The target is subunit III of the cbb3-type cytochrome c oxidase from Thermus.

Target sequence (residues cited without a prefix): MKRLMPLLAFLGLLALGQSPGAKLYSANCQSCHQATGQGLPGAFPPLTHLDKVVQAKGGREYLIRVVLYGLQGPLTVGGTTYNGVMPPFRQLRDQEVADLLNHVLTTFAKSKAKPISASEVKAQRAKALSPQDVLKSRPPVK

Starting antibody Fv (heavy chain H: and light chain L:, each numbered sequentially): VH: QVQLVQSGAEVKKPGASVKVSCKAFGYTFTSDLLHWVRQAPGQGLEWVGMIFPGLGFTNYAQKFQGRVTMTRDTSISTAYMELSRLRSDDTAVYYCARHRMSTINFDIWGQGTMVTVSS VL: DIQMTQSPSSVSASVGDRVTIACRASESVGKYLNWYQQRPGKAPQLLIYAASKLQSGVPSRFSGSGSGTDFTLTINSLQPEDFATYYCQQINMVPYTFGGGTKLEIK

Folding the sequences together gives this model.
Amino acid sequence: MKRLMPLLAFLGLLALGQSPGAKLYSANCQSCHQATGQGLPGAFPPLTHLDKVVQAKGGREYLIRVVLYGLQGPLTVGGTTYNGVMPPFRQLRDQEVADLLNHVLTTFAKSKAKPISASEVKAQRAKALSPQDVLKSRPPVK
Amino acid sequence: QVQLVQSGAEVKKPGASVKVSCKAFGYTFTSDLLHWVRQAPGQGLEWVGMIFPGLGFTNYAQKFQGRVTMTRDTSISTAYMELSRLRSDDTAVYYCARHRMSTINFDIWGQGTMVTVSS
Amino acid sequence: DIQMTQSPSSVSASVGDRVTIACRASESVGKYLNWYQQRPGKAPQLLIYAASKLQSGVPSRFSGSGSGTDFTLTINSLQPEDFATYYCQQINMVPYTFGGGTKLEIK
């Protein structure tokens, strides 16, 4: 039927438009943080509040460490406390971590911060931390 | 097809502990959240807490913090809720419920486990 | 904690009637509100999620509306099997609090 063909082509075109960061987010993060980074209250924190974090001193390094080494312990985001565990993704390459973070920061947090570079990610691999110590390194924001 | 099956009724004395089980069938146990909700006789529903079986983390209502422990065994697709230092006002039916992450709802409930606390 | 207030606490109605049940949150919960039906001796069953979306298998005579703090469950053309207690629940903030319930009795 003529009208079904345009719909199928439209869906195919949307799938082809994903950036590398969007694909990495879908594969590694979306099942927990959800399609628009909104999270689930009490379970998975939203990714919509990260502009203040990335702009804070040490915030870029913190976000890179969260992806590489994970995060564990009590965290308050948007008035809700999360006591979860985020697994590490240190198997991702430096450029992949950068692409993933830049997707999250631009799309969900609407940040205008300079893009995270692969060299910044590489620098953080020299300083492995436990997920609890990653949390302690969070800059003081809400 | 998709169902949650809970352990049987328990009778306990004040000060004891109880551990209720909830076995999942027909879906991937590690992919959705599981919540515990209780209902005292003739009363409304009260949220106790949740666990994410995939990563094992929990979140408890403040009034149960320090008395409740939620765990799971992914090898047998079973969640547990343990409530300690039982009081008579803990007498209730305890339900487990699946929180389907794709639709943000508690779509499947276990049949409930009656826990009676009496001296 | 977000307090969920249901009204009325009970209602008597006849088969074929239209019944509305209100639920008010003490602070905004957006659309993160669910409605459940609980028949005597049974577990709750999901009716409505995201304030207005009908769960699969639920008859179309059930509908939900509202956002923010004020929500309504409507049952059009009440049937004998609708005798039950109805609960709202917010899932915007832990604890995921329930309303006190509305007992629907058939005349």
């Amino acid at each position: 039927m003529k009208r079904l063909m345009p719909l199928l082509a439209f869906l195919g075109l949307l799938a082809l438009g994903q950036s590398p960061g969007a694909k990495l987010y879908s594969a590694n993060c979306q099942s927990c943080h959800q399609a628009t980074g909104q999270g689930l209250p009490g379970a998975f924190p939203p990714l919509t509040h990260l502009d203040k974090v990335v702009q804070a001193k040490g915030g870029r390094e913190y976000l890179i460490r969260v992806v590489l080494y994970g995060l564990q312990g009590p965290l308050t985001v948007g008035g809700t406390t999360y006591n979860g565990v985020m697994p590490p993704f240190r198997q991702l390459r430096d450029q992949e971590v950068a692409d993933l973070l830049n997707h999250v920061l631009t799309t969900f947090a609407k940040s205008k911060a300079k893009p995270i570079s692969a060299s910044e990610v590489k620098a953080q691999r020299a300083k492995a931390l436990s997920p609890q110590d990653v949390l302690k390194s969070r800059p003081p924001v809400k | 097809q998709v169902q949650l099956v809970q352990s049987g009724a328990e009778v306990k004395k004040p000060g004891a502990s109880v551990k209720v089980s909830c076995k999942a069938f027909g879906y991937t146990f590690t992919s959705d959240l599981l919540h515990w909700v209780r209902q005292a006789p003739g009363q409304g529903l009260e949220w106790v807490g949740m666990i994410f079986p995939g990563l094992g983390f929990t979140n408890y209502a403040q009034k149960f913090q320090g008395r409740v422990t939620m765990t799971r065994d992914t090898s047998i697709s079973t969640a547990y809720m343990e409530l300690s230092r039982l009081r008579s006002d803990d007498t209730a039916v305890y339900y487990c419920a699946r929180h389907r992450m794709s639709t943000i709802n508690f779509d499947i409930w276990g049949q409930g486990t009656m826990v009676t606390v009496s001296s | 904690d977000i307090q969920m207030t249901q009204s009325p606490s009970s209602v008597s109605a006849s088969v074929g009637d239209r019944v509305t049940i209100a639920c008010r949150a003490s602070e905004s919960v957006g659309k993160y509100l669910n409605w459940y039906q609980q028949r005597p001796g049974k577990a709750p069953q999901l009716l409505i999620y995201a304030a207005s979306k009908l769960q699969s298998g639920v008859p179309s005579r059930f509908s939900g509306s509202g956002s923010g703090t004020d929500f309504t469950l409507t049952i059009n053309s009440l049937q004998p099997e609708d005798f039950a207690t109805y609960y709202c629940q917010q899932i915007n903030m832990v604890p995921y609090t329930f309303g006190g319930g509305t007992k629907l009795e058939i005349k």

Every structure and outcome below comes from computing and comparing predicted complexes, and none is measured.

## Design 1: L:I91F and L:Y96F

Benchmarked against the starting antibody, which is the first reference, the variant with L:I91F and L:Y96F ranks far lower for predicted binding. In CDR-L3, L:Ile91 only grazes Pro41, while L:Tyr96 rests against that proline and hydrogen-bonds to its backbone. The variant cannot be placed reliably on the target. Loss of the tyrosine hydroxyl or crowding at L:91 could be responsible, and neither swap is kept.

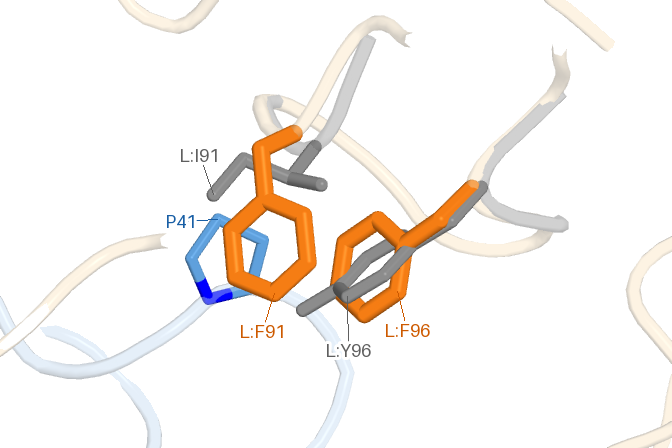
L:I91F and L:Y96F near Pro41, overlaid on the reference pose, with old side chains gray, new ones orange and target residues blue. The close-ups each come from a single predicted structure, whose polar contacts are dashed; the description keeps to bonds found in a majority of the models.

## Design 2: L:G30K and L:M93E

Per the model, pairing L:G30K with L:M93E probably enhances recognition of the target greatly. L:Gly30 in CDR-L1 has no stable contact, and L:Met93 in CDR-L3 merely brushes Pro41 and Thr80. The new L:Lys30 hydrogen-bonds to Thr80 and the Gly78 backbone, and L:Glu93 to the Thr81 backbone. Long polar side chains seem to suit these accessible polar groups.

The pose also shifts: H:Leu33 moves from Ala43 to Phe44, H:Phe52 reaches Ser31, and H:Asn59 bonds to the Asn83 backbone, while H:Met50 leaves Gly42 and H:Phe57 leaves Ala43. The gain cannot be assigned to either swap alone, and both pass into the new reference.

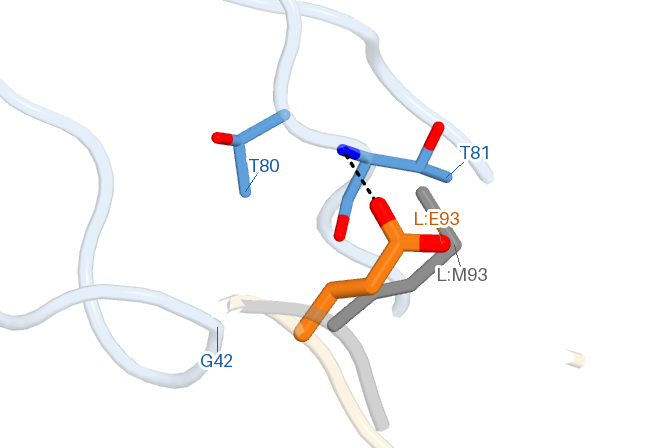
L:M93E beside Gly42, Thr80 and Thr81, with the old binder overlaid on the new pose.

## Design 3: H:L33S and H:F57Y

The predicted effect of H:L33S with H:F57Y on binding is strongly detrimental. In the reference, H:Leu33 of CDR-H1 lies against Phe44, and H:Phe57 of CDR-H2 against Pro87. No dependable pose emerges for the variant. Both swaps bring a hydroxyl to a nonpolar contact, and serine also removes bulk, so either could contribute. The reference stands.

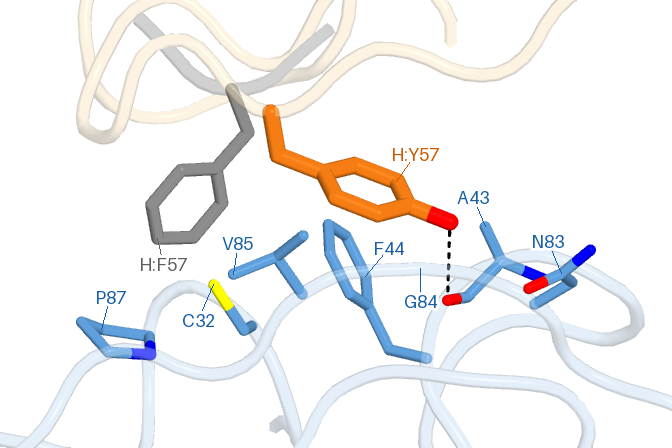
H:F57Y among target residues including Phe44, Val85 and Pro87.

## Design 4: H:M101Y

Modeled here is H:M101Y, and it appears to impair binding severely. H:Met101 in CDR-H3 fits against Gln34, Leu40 and Phe44, whereas the tyrosine variant has no well-defined placement. A flexible methionine can plausibly follow a contour that a broad, rigid ring cannot. Methionine stays.

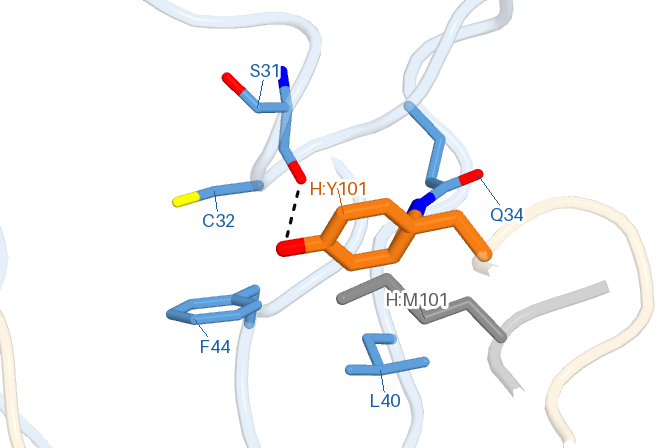
H:M101Y with Ser31, Cys32, Gln34, Leu40 and Phe44.

## Design 5: L:Y32T and L:N92Y

Set against the reference, the variant with L:Y32T and L:N92Y ranks about equally for predicted binding. L:Tyr32 in CDR-L1 leans on Pro41, a contact that threonine does not maintain. L:Asn92 in CDR-L3 hydrogen-bonds to Thr80 and pairs backbone to backbone with Gly42, while its replacement only skims Pro41.

In the shifted pose, H:Leu33 trades Phe44 for Ala43, H:Met50 gains Gly42, H:Phe57 gains Ala43, and H:Phe52 loses Ser31 and Cys32. The new packing may offset the losses, although the contacts do not clearly explain the tie. The swaps are not carried forward.

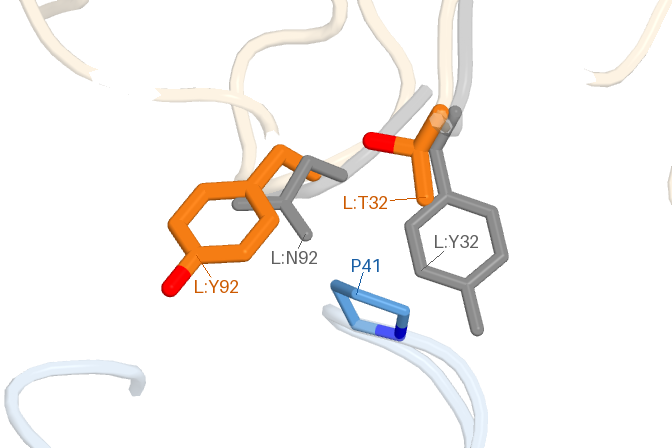
L:Y32T and L:N92Y around Pro41, with the old binder overlaid on the new pose.

## Design 6: H:H99Q

According to the model, H:H99Q probably leaves recognition of the target intact. H:His99 in CDR-H3 touches Leu40, and glutamine finds no lasting partner. Elsewhere, heavy-chain packing on Gly42 and Ala43 increases, while H:Phe52 releases Ser31 and Cys32 and H:Asn59 loses its bond to Asn83. The histidine contact seems dispensable or readily compensated. The reference is unchanged.

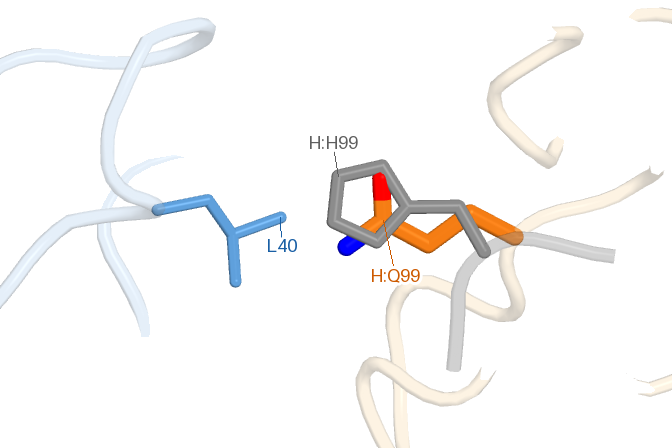
H:H99Q next to Leu40.

## Design 7: H:I104D

The computed effect of H:I104D on binding is highly unfavorable. H:Ile104 in CDR-H3 spans Leu40 and Pro41, but aspartate reaches only Leu40. L:Val94 takes over from L:Tyr96 against Gly42, H:His99 loses Leu40, and H:Phe52 loses Ser31. A carboxylate pressed against leucine probably gives up water without finding a polar partner in return. Isoleucine is retained.

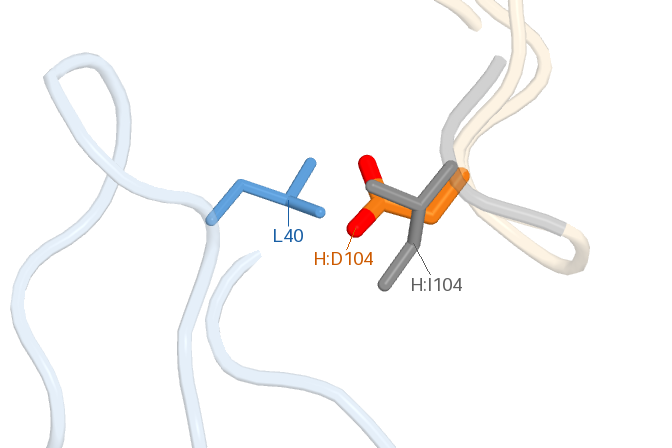
H:I104D against Leu40, with the old binder overlaid on the new pose.

## Design 8: H:F52I

When H:F52I is modeled, it appears to weaken binding sharply. The ring of H:Phe52 in CDR-H2 covers Ser31, Cys32 and Phe44, and with isoleucine the pose becomes uncertain. A shorter, branched side chain probably cannot reproduce that broad face or the aromatic contact with Phe44. The reference keeps phenylalanine.

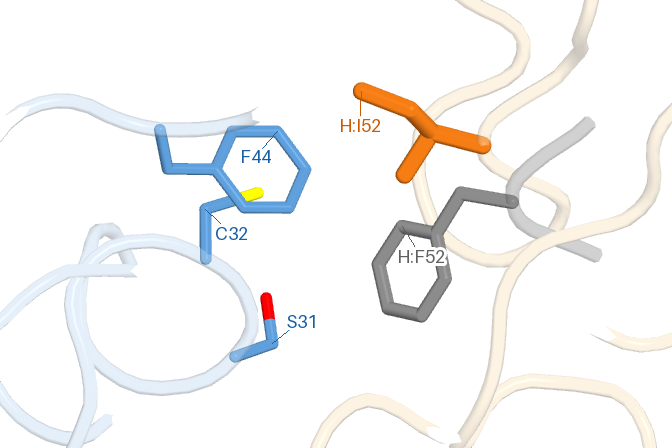
H:F52I facing Ser31, Cys32 and Phe44.

## Design 9: H:M50L

Compared with the reference, the H:M50L variant ranks lower for predicted binding. H:Met50 in CDR-H2 reaches Ala43, while leucine makes no persistent contact. Both are hydrophobic, so the likely difference is shape, with the unbranched methionine extending farther toward the small alanine. The swap is dropped.

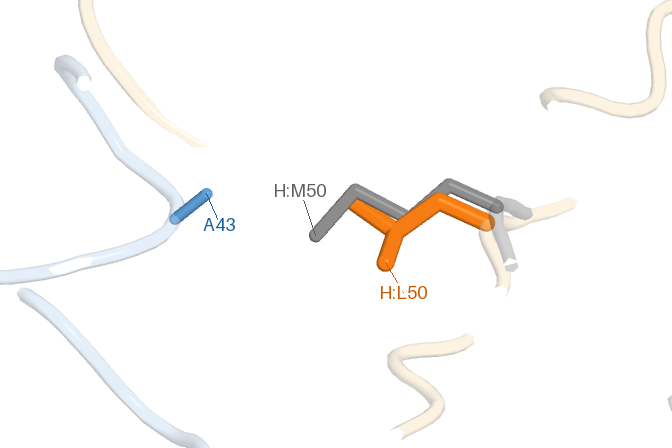
H:M50L near Ala43.

## Design 10: H:F57L

Per the model, H:F57L probably enhances recognition of the target. H:Phe57 in CDR-H2 meets only Pro87, whereas leucine nestles against both Val85 and Pro87. The smaller aliphatic side chain may fit this nonpolar stretch of loop more closely than a flat ring does. This design becomes the reference.

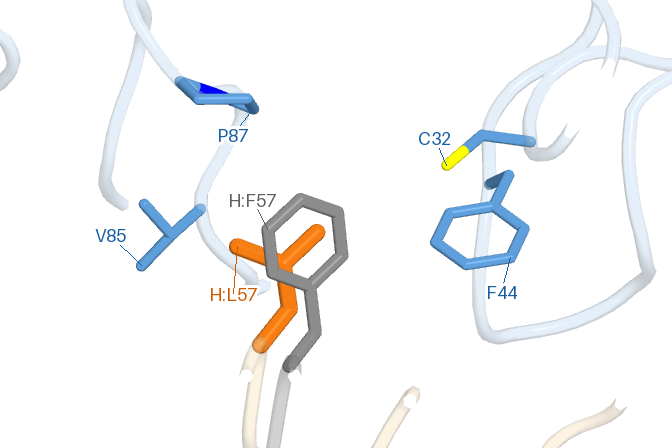
H:F57L with Cys32, Phe44, Val85 and Pro87.

## Design 11: H:G54R

The predicted effect of H:G54R on binding is favorable. H:Gly54 in CDR-H2 has no regular partner, and arginine extends to lie against Ser31, although H:Met101 loses touch with Phe44. No salt bridge or hydrogen bond appears for the arginine, so the benefit may come from added contact surface. The swap joins the reference.

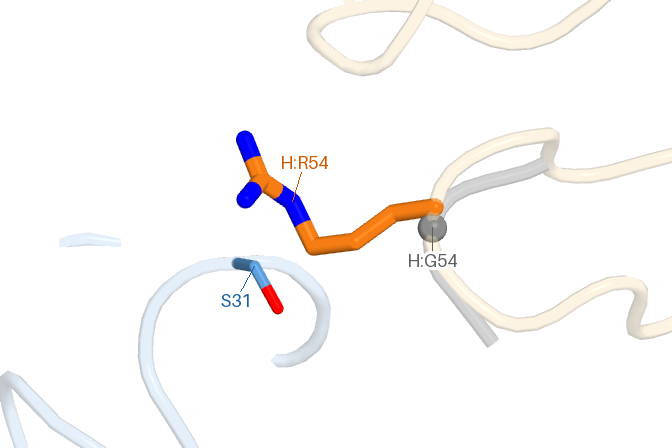
H:G54R beside Ser31.

## Design 12: H:L33D

The swap modeled in this case is H:L33D, and it appears to impair binding greatly. H:Leu33 now sits against both Leu40 and Phe44, and the aspartate variant yields no trustworthy pose. As at H:104, the likely cost is replacing hydrocarbon with a charge at a nonpolar surface. Leucine remains.

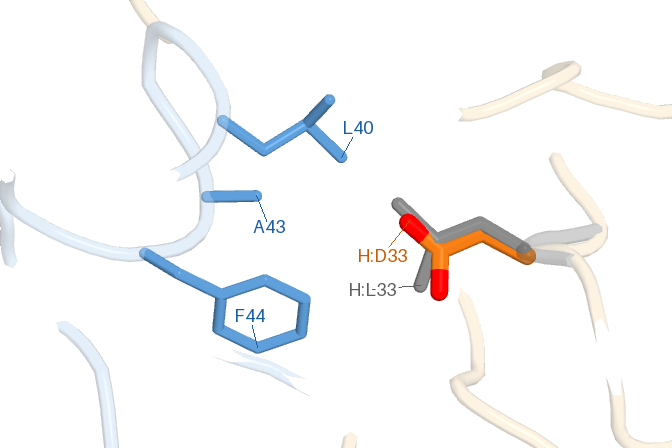
H:L33D near Leu40, Ala43 and Phe44, overlaid on the reference pose.

## Design 13: H:F52R

Benchmarked against the reference, the H:F52R variant ranks far lower for predicted binding. Arginine still touches Ser31 and Phe44 and adds a hydrogen bond to the Ser31 backbone, but it gives up Cys32. Elsewhere, H:Ile104 loses Leu40, and L:Lys30 regains a bond to the Gly78 backbone that had lapsed. The added hydrogen bonds apparently cannot repay the loss of the ring's fit, in keeping with H:F52I. The reference holds.

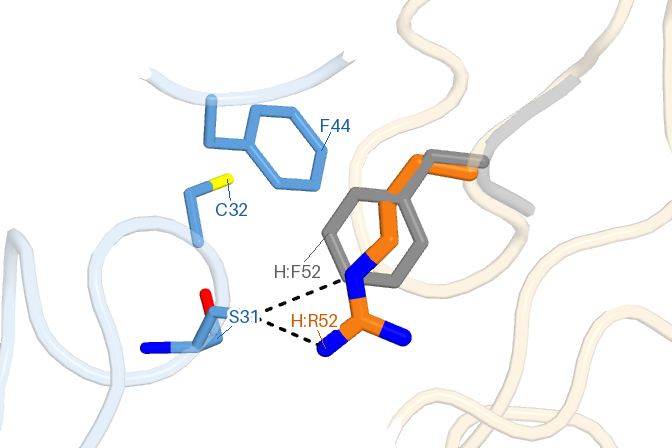
H:F52R against Ser31, Cys32 and Phe44.

## Design 14: H:L33K and H:F52M

By the model's estimate, H:L33K with H:F52M probably impairs recognition severely. H:Leu33 and H:Phe52 both bear on Phe44, the leucine also touching Leu40 and the ring also touching Ser31 and Cys32. The variant settles into no reliable pose. Lysine puts a charge at a nonpolar site and methionine removes the ring. Both echo earlier losses, but their shares cannot be separated, and neither swap is kept.

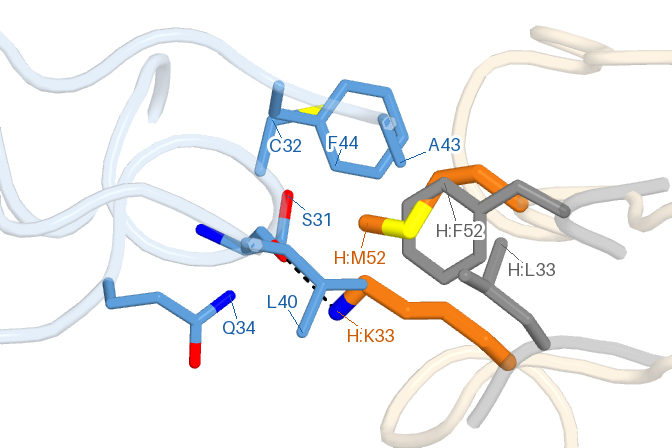
H:L33K and H:F52M among target residues including Ser31, Cys32, Leu40 and Phe44.

## What the target wants

The best design is design 11, which carries L:G30K, L:M93E, H:F57L and H:G54R and ranks far above the start for predicted binding.

Its sequence: VH: QVQLVQSGAEVKKPGASVKVSCKAFGYTFTSDLLHWVRQAPGQGLEWVGMIFPRLGLTNYAQKFQGRVTMTRDTSISTAYMELSRLRSDDTAVYYCARHRMSTINFDIWGQGTMVTVSS VL: DIQMTQSPSSVSASVGDRVTIACRASESVKKYLNWYQQRPGKAPQLLIYAASKLQSGVPSRFSGSGSGTDFTLTINSLQPEDFATYYCQQINEVPYTFGGGTKLEIK

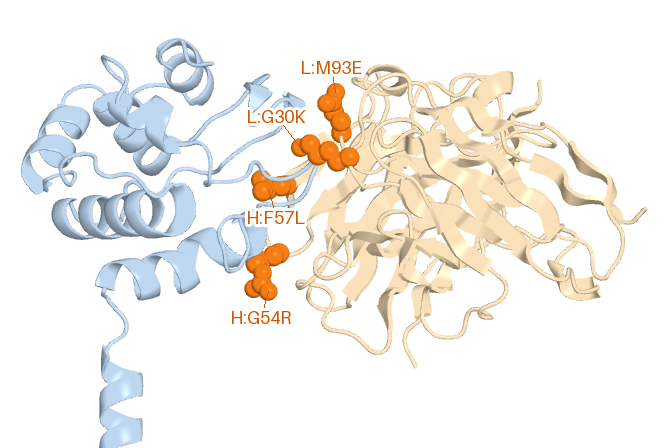
The final complex, with the target pale blue, the binder pale orange and side chains that differ from the start as orange spheres.

The predictions favor a closely fitted hydrophobic surface around the target loop from Leu40 to Phe44. It consists of leucine at H:33, isoleucine at H:104, flexible methionines at H:50 and H:101, and an aromatic ring at H:52 that also covers the helical Ser31 and Cys32. Nearby, they prefer leucine to phenylalanine at H:57, against Val85, and arginine to glycine at H:54, against Ser31.

Polar recognition is directed at the target's backbone. In the final model, L:Tyr96 bonds to Pro41 and Ala43, L:Asn92 to Gly42, L:Glu93 to Thr81, and H:Asn59 to Asn83. Lysine at L:30 and glutamate at L:93 are favored as a pair, although only the glutamate keeps a steady contact in that model. H:His99 can be exchanged for glutamine at little predicted cost, and the joint swap of L:Tyr32 and L:Asn92 is similarly tolerated.

The predictions disfavor charge at H:33, H:52 or H:104, even when it brings a hydrogen bond, as well as the paired phenylalanines at L:91 and L:96. They also argue against treating hydrophobic residues as interchangeable: leucine at H:50, isoleucine at H:52 and tyrosine at H:101 all lower predicted binding, which suggests that this surface selects for shape as well as nonpolar character.